# Fitting a nanobody to phosphoglycolate phosphatase

The surface covered by this nanobody, on phosphoglycolate phosphatase from Fibrobacter, consisted of a short stretch of strand and the helices around it. It offered exposed backbone for hydrogen bonds, several hydrophobic side chains and scattered charges. All structures here were computed, and every change in binding was a prediction rather than a measurement.

Target sequence: MNSKADIQALVAQKDLFIFDLDGTLFNTLGDLAPAVNFAMRKFGLKEHDNETVRSFIGNGSMNLIRRAVSNALGLGWPKLESMTIGDIDIAQVHQVYSQFYWENCTAHTVPYEGVVEFIERLRSQAKRVAMVTNKPVKPSEIILQKFNLLKHFDAYLCGDTSPERKPSPAGIQAILKQLGTDPKKALMIGDDTPDVMASKNAGIDCVALLEGFGKPENLLPLEPPYTIGHIKDFPY

Starting nanobody: QVQLVETGGGLVQPGGSLRLSCTASGFAFSIFPMTWYRQAPGKQRELVAVIGAAGLFTNYTDSVRGRFTISRDNTKNMVYLQMNSLKPEDTAVYYCNVRSLSSWGQGTQVTVSS

Structure prediction before any mutation:
Amino acid sequence: MNSKADIQALVAQKDLFIFDLDGTLFNTLGDLAPAVNFAMRKFGLKEHDNETVRSFIGNGSMNLIRRAVSNALGLGWPKLESMTIGDIDIAQVHQVYSQFYWENCTAHTVPYEGVVEFIERLRSQAKRVAMVTNKPVKPSEIILQKFNLLKHFDAYLCGDTSPERKPSPAGIQAILKQLGTDPKKALMIGDDTPDVMASKNAGIDCVALLEGFGKPENLLPLEPPYTIGHIKDFPY
Amino acid sequence: QVQLVETGGGLVQPGGSLRLSCTASGFAFSIFPMTWYRQAPGKQRELVAVIGAAGLFTNYTDSVRGRFTISRDNTKNMVYLQMNSLKPEDTAVYYCNVRSLSSWGQGTQVTVSS
């Protein structure tokens, strides 16, 4: 993990800070797991424990559902384009999941320690703040609004509003272009492999958070340029 | 080049209604929150309403809450401000703005008088 001094110097060099949402800004597992399991019950599928649901998060809500359905059927890791797994129509499961999640996504979801303070500090220093997440825009705006954070974001792209999902660099590239930010002045902050890969593909620096939803054994082989525990470990 | 063009202002009696429109071009409209501001003669420009990039989050200054509604159409690159129950104190030049790009339109005059 990088030293406090290294991270302080890095932050001072940057003008734009791009965040993921799940496992980075917010611990969303407490609401994602019940929503997945509500959909599992509605389709007669076995439910998953929280750590199993955590392993499905990061590649958008359709892939969350594909993984949940495939695992419930005792099948392997699904192809990302599958619209039917077994005899189960993925779009129907996703619709049931999404309706429940939209109504319940702020019941247990909380920001990680230090997130509010860090974003407010960035804004007080006239730094720009953006979000690129594979999460759909509707729950993303609901969650950010609940904690009065949405007003701090200069621009954001979500799984259903981005040209392509992470690990594609497209969302990061769009943010850089539209805000007129030199890639050398931008920093991606994320907790999972799509974040590290998207930042490398976009040619920007990344701080990988080791205490989010992603597993360090999957993150570290990607050689993220910077690693810390989580947002609270950014120097004040 | 970022351009914002406000229309729909005019003279209206107290209690009346107006709908302001803002046409946006030169940037990826759908990824930015949008804001309406107003400036009365001799006063500082003040926030009126804000809308999130997808159009789901809205917020208002207290003096207009319940009377004004901000909306957007990302397929047309438009932001709207529906103004109901207008009062003389709503008289101002109204501007739409992309705060993060520091871009302002020329504004549209709203005058509320009998």

Residues are numbered sequentially along each chain, not by an antibody scheme. Of the nanobody's binding loops, CDR1 lay across the target's Ala155 to Leu157 strand and reached Gln178, CDR2 gathered around the target's Glu141, and CDR3 touched its Arg128, Asp154 and Leu179. Each candidate was made from the best design so far, called the baseline, and compared with it.

## The flanking helices

The first candidate combined L56N in CDR2 with L101G in CDR3. Leu56 had rested against the target's Lys138 and made a backbone hydrogen bond to Glu141, while Leu101 had touched the target's Leu179. The pair was predicted to bind worse and was dropped. The model could not place it reliably, so the loss of hydrophobic packing was only a plausible explanation.

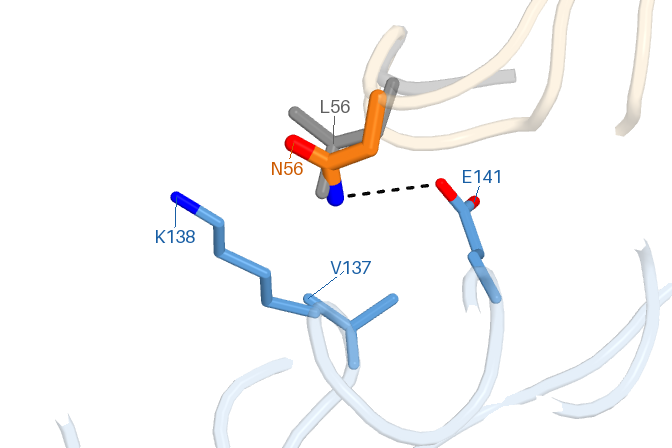
L56N beside the target's Val137, Lys138 and Glu141, with the old side chain gray, the new one orange and target residues blue. Throughout, dashed lines are the polar contacts of just the one model drawn; a bond that most other predictions lack is treated as absent in the text.

Next came A28D in CDR1, where alanine had leaned on the target's Gln178 and hydrogen-bonded to it through the backbone. This candidate ranked lower, leaving the baseline unchanged. No dependable complex emerged, but a carboxylate may have been costly to strip of water in that spot.

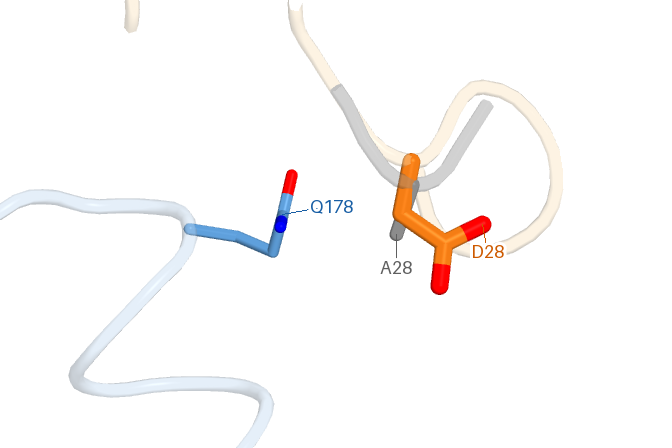
A28D next to the target's Gln178.

F27L and A28L put leucines side by side in CDR1. Phe27 had only grazed the target's Gln178, while Ala28 had sat against it. The result was expected to be a far stronger binder and became the baseline.

Leu28 kept the packing and backbone hydrogen bond, and Leu27 remained peripheral. Elsewhere, the binder's Ala54 and Phe57 gained packing against Glu141 and Ile142 respectively, while its Ile31 lost contact with Gln178 and its Phe32 with Leu179. A larger nonpolar side chain at 28 may have seated the loops better, though neither mutation was tested alone.

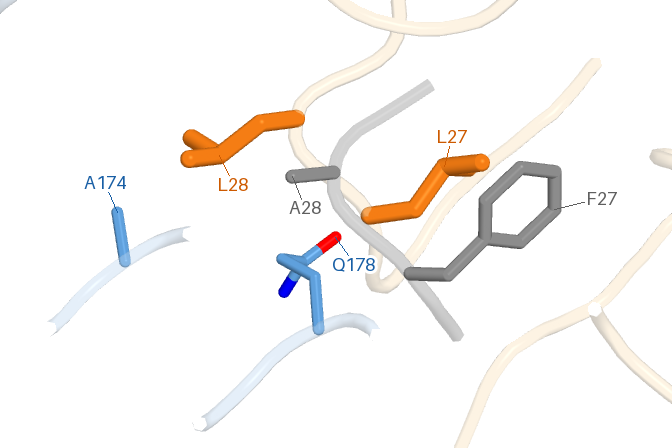
A28L and F27L near the target's Ala174 and Gln178.

## Along the central strand

L27Q and F32L changed the peripheral Leu27 together with Phe32, whose ring had covered the target's Ala155 and Gln178. By the model, this candidate was far less likely to bind, and it was discarded. Its position on the target was uncertain. Since residue 27 had made so little contact, losing the ring seemed the likelier cause.

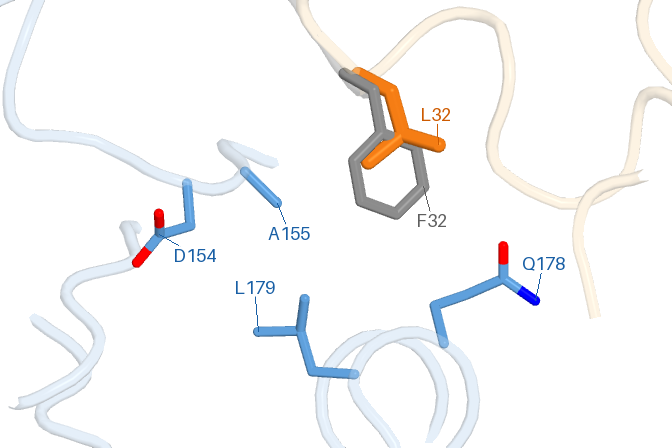
F32L, laid onto the earlier design's pose, with the target's Asp154, Ala155, Gln178 and Leu179.

Another candidate paired F32E with A53Y. Besides the ring over Ala155, this replaced a CDR2 alanine that had nestled against the target's Tyr156, its backbone hydrogen-bonded to Tyr156 and Glu141. It ranked far lower and was set aside, with no trustworthy binding geometry. Glutamate may have been repelled by the target's nearby Asp154, and tyrosine may have been too bulky.

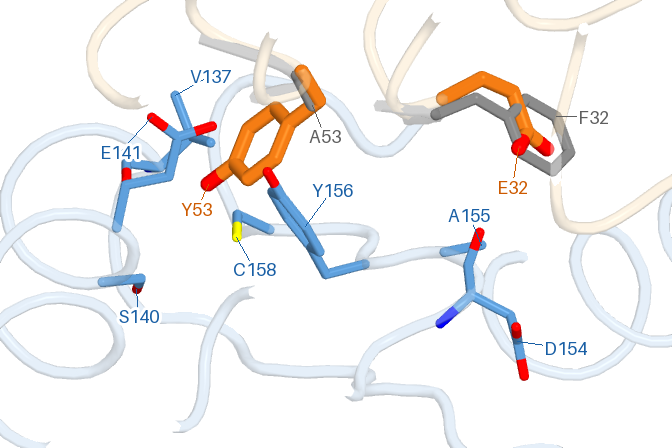
A53Y and F32E, laid onto the earlier design's pose, with target residues including Glu141, Asp154, Ala155 and Tyr156.

F32V altered only the ring that had spanned the target's Ala155 and Gln178. It was predicted to bind far worse, so Phe32 stayed. Valine still reached Gln178 but no longer Ala155. The binder's Leu28 and Ile31 picked up contacts with Ala174 and Gln178 respectively, while its Ala54 lost packing against Glu141. This single mutation suggested that the site needed the reach and broad face of phenylalanine.

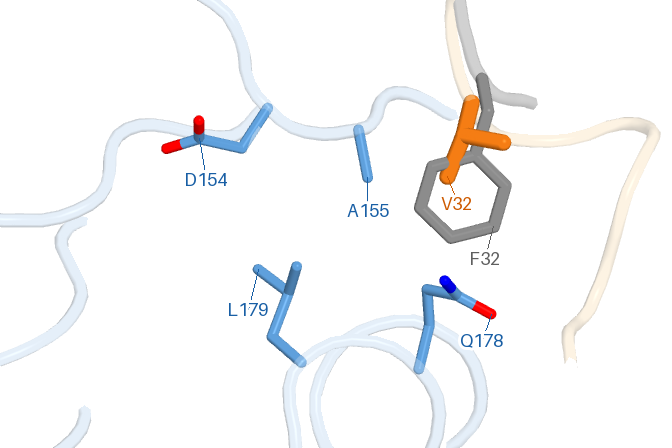
F32V among the target's Asp154, Ala155, Gln178 and Leu179.

I31V and F57Y followed. Ile31 had lain against the target's Ala155 and Leu157, pairing backbone to backbone with Tyr156. Phe57, in CDR2, had touched the target's Glu141, Ile142, Gln145 and Leu150. The candidate was expected to be a far weaker binder and was not kept. Without a reliable complex, the cause stayed open: valine may have left a gap over the strand, or the added hydroxyl may have crowded the helix.

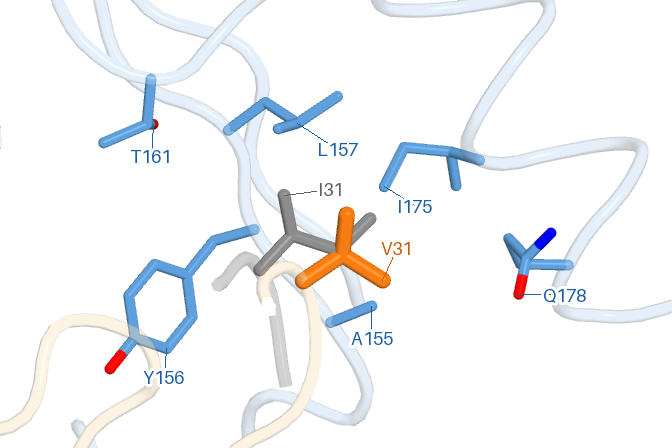
I31V with target residues including Ala155, Tyr156 and Leu157.

## Around the target's Leu150 and Glu141

P33Q and F57I replaced a CDR1 proline that had touched the target's Tyr156 and the ring that had stretched from Glu141 to Leu150. This candidate ranked higher and became the baseline.

Gln33 hydrogen-bonded to the backbone of the target's Leu150 and Phe153 while lying against Leu150 and Tyr156. Ile57 kept the ring's partners except Ile142. The binder's Ile31 regained Gln178, although its Ala54 and Leu56 lost packing against Glu141 and Lys138 respectively. Glutamine's reach to exposed backbone was an attractive explanation, but its effect could not be separated from isoleucine's.

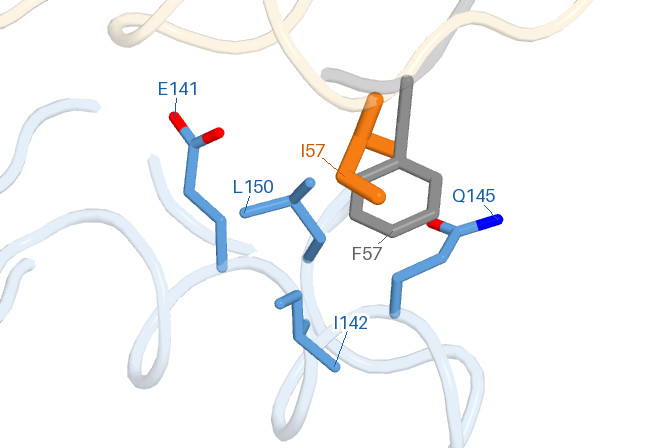
F57I facing the target's Glu141, Ile142, Gln145 and Leu150.

G52S added a side chain in CDR2 where glycine had scarcely met the target's Glu141 and Tyr156. It was predicted to bind better and was carried forward. Ser52 both touched Glu141 and hydrogen-bonded to it, so the gain probably came from filling a small space with a donor suited to the carboxylate.

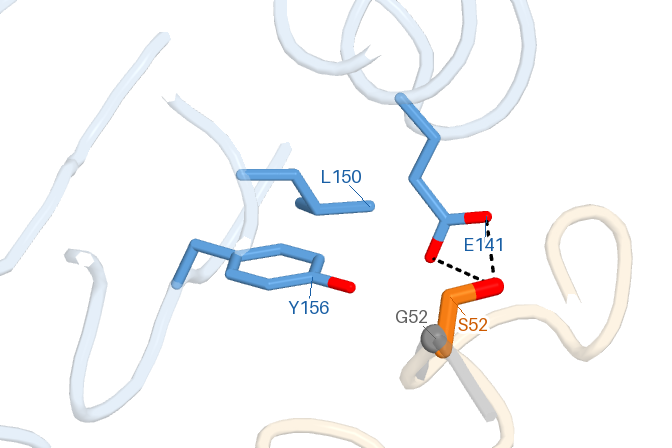
G52S with the target's Glu141, Leu150 and Tyr156.

A54S, L56I, I57V and S100A arrived together. In CDR2, Ala54 had touched the target's Val137 and made a backbone hydrogen bond to Glu141, Leu56 had met Ile142, and Ile57 had met Gln145 and Leu150. In CDR3, Ser100 had hydrogen-bonded to the target's Arg128 and the backbone of Asp154. The candidate ranked about the same, and the baseline stood.

Ser54 added a side-chain hydrogen bond to Glu141, Ile56 reached Lys138 and Val57 touched Glu141, while Ala100 gave up the bond to Asp154. Gains and losses may have cancelled.

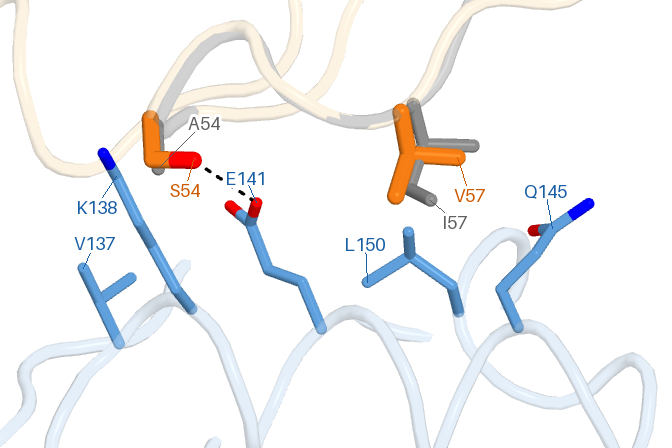
I57V and A54S with the target's Val137, Lys138, Glu141, Gln145 and Leu150.

## From the strand to the rim

I31L and A54D changed the isoleucine lying on the target's Ala155, Leu157 and Gln178, and the alanine beside Val137 and Glu141. The model made this candidate far less likely to bind, and it was dropped.

Asp54 put a negative charge close to Glu141, and Leu31 traded Ala155 for the target's Ala174 and Ile175. The binder's Arg99 also approached the target's Arg123, while its Leu28 lost packing on Gln178 and its Ser100 lost the bond to Asp154. Both charge repulsion and a poorer fit over the strand could have contributed.

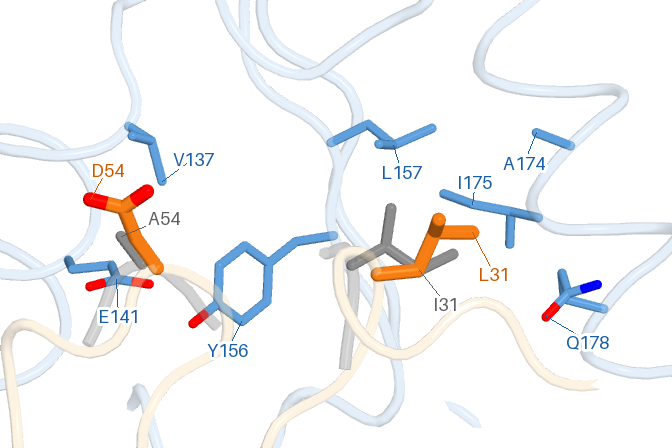
I31L and A54D with target residues including Val137, Glu141, Leu157, Ala174 and Ile175.

A53V and L101F enlarged the alanine against the target's Tyr156 and a CDR3 leucine that by then only brushed Gln178 and Leu179. The pair was predicted to bind about as well as the baseline and was not adopted. Val53 preserved alanine's contacts and Phe101 stayed marginal, so the added bulk apparently found little new surface. The binder's Ser100 lost its bond to Asp154.

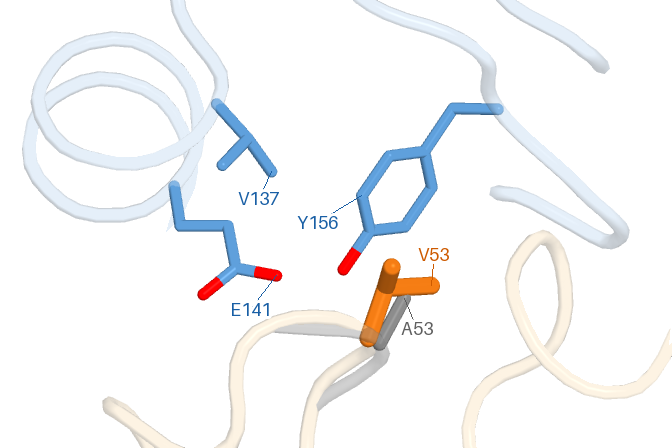
A53V beside the target's Val137, Glu141 and Tyr156.

A53V, A54S, L56I and S100A regrouped earlier mutations. The old residues had touched the target's Tyr156, Val137, Ile142 and Asp154 respectively. This combination was expected to be a stronger binder and became the baseline.

Val53 held its backbone hydrogen bonds, Ser54 added a hydroxyl bond to Glu141, and both Ser54 and Ile56 reached the target's Lys138. Ala100 kept the bond to Arg128 but not the one to Asp154. A snugger CDR2 may have helped, though the contacts did not clearly explain why these mutations had made no difference in their earlier combinations.

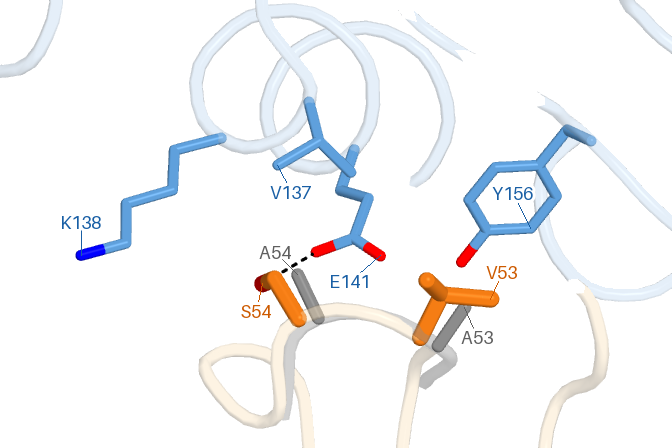
A54S and A53V with the target's Val137, Lys138, Glu141 and Tyr156.

L27E and I56L replaced the leucine that had skimmed the target's Gln178 and the isoleucine against Lys138 and Ile142. The candidate ranked lower and was not kept. Glu27 formed a salt bridge with the target's Lys177 and a backbone hydrogen bond to Gln178, but the binder's Leu28 lost its own bond there. Leu56 kept the same partners, and Ile31 gained the target's Ile175. A salt bridge at the rim may have been worth too little to offset a shifted CDR1 or the changed shape at 56.

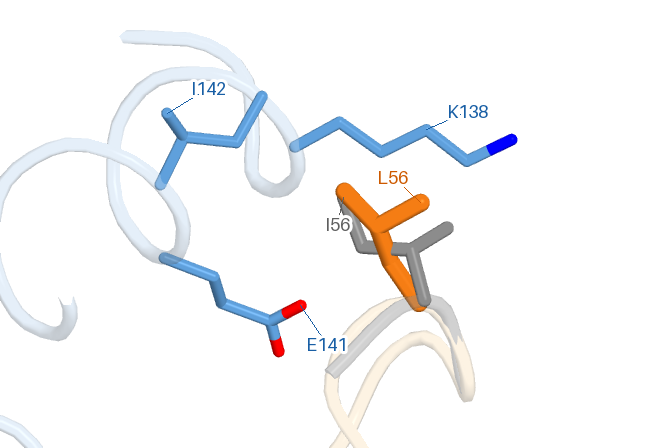
I56L against the target's Lys138, Glu141 and Ile142.

## The whole interface

The best design carried F27L, A28L, P33Q, G52S, A53V, A54S, L56I, F57I and S100A. It was predicted to bind far better than the start, with a confidently modelled interface.

Final nanobody: QVQLVETGGGLVQPGGSLRLSCTASGLLFSIFQMTWYRQAPGKQRELVAVISVSGIITNYTDSVRGRFTISRDNTKNMVYLQMNSLKPEDTAVYYCNVRALSSWGQGTQVTVSS

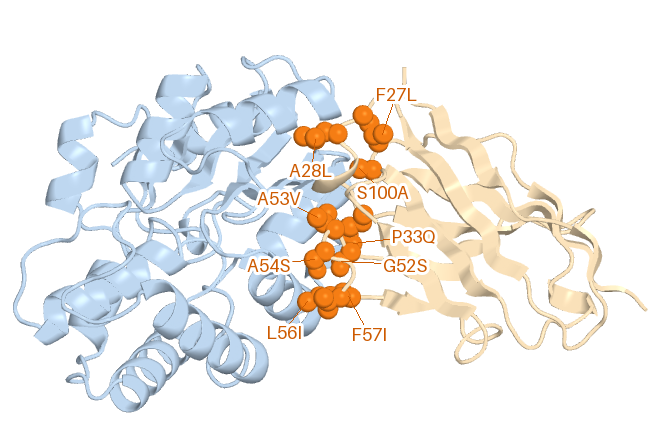
The final complex, with the target pale blue, the binder pale orange and side chains that differ from the start as orange spheres.

In CDR1, the predictions favored hydrophobic cover over the target's strand and Gln178, supplied by Leu28, Ile31 and especially the aromatic Phe32, with Gln33 reaching the backbone of Leu150 and Phe153. In CDR2, they favored small hydrogen-bond donors around the target's Glu141, most clearly Ser52 and, in combination, Ser54. Branched nonpolar side chains suited binder positions 53, 56 and 57, while CDR3 tolerated alanine at 100.

The predictions argued against replacing the binder's Phe32 or putting aspartate at 28. Less certainly, because those mutations came in pairs, they also disfavored reshaping Ile31, placing tyrosine at 53 or 57, and bringing a negative charge up against the target's Glu141.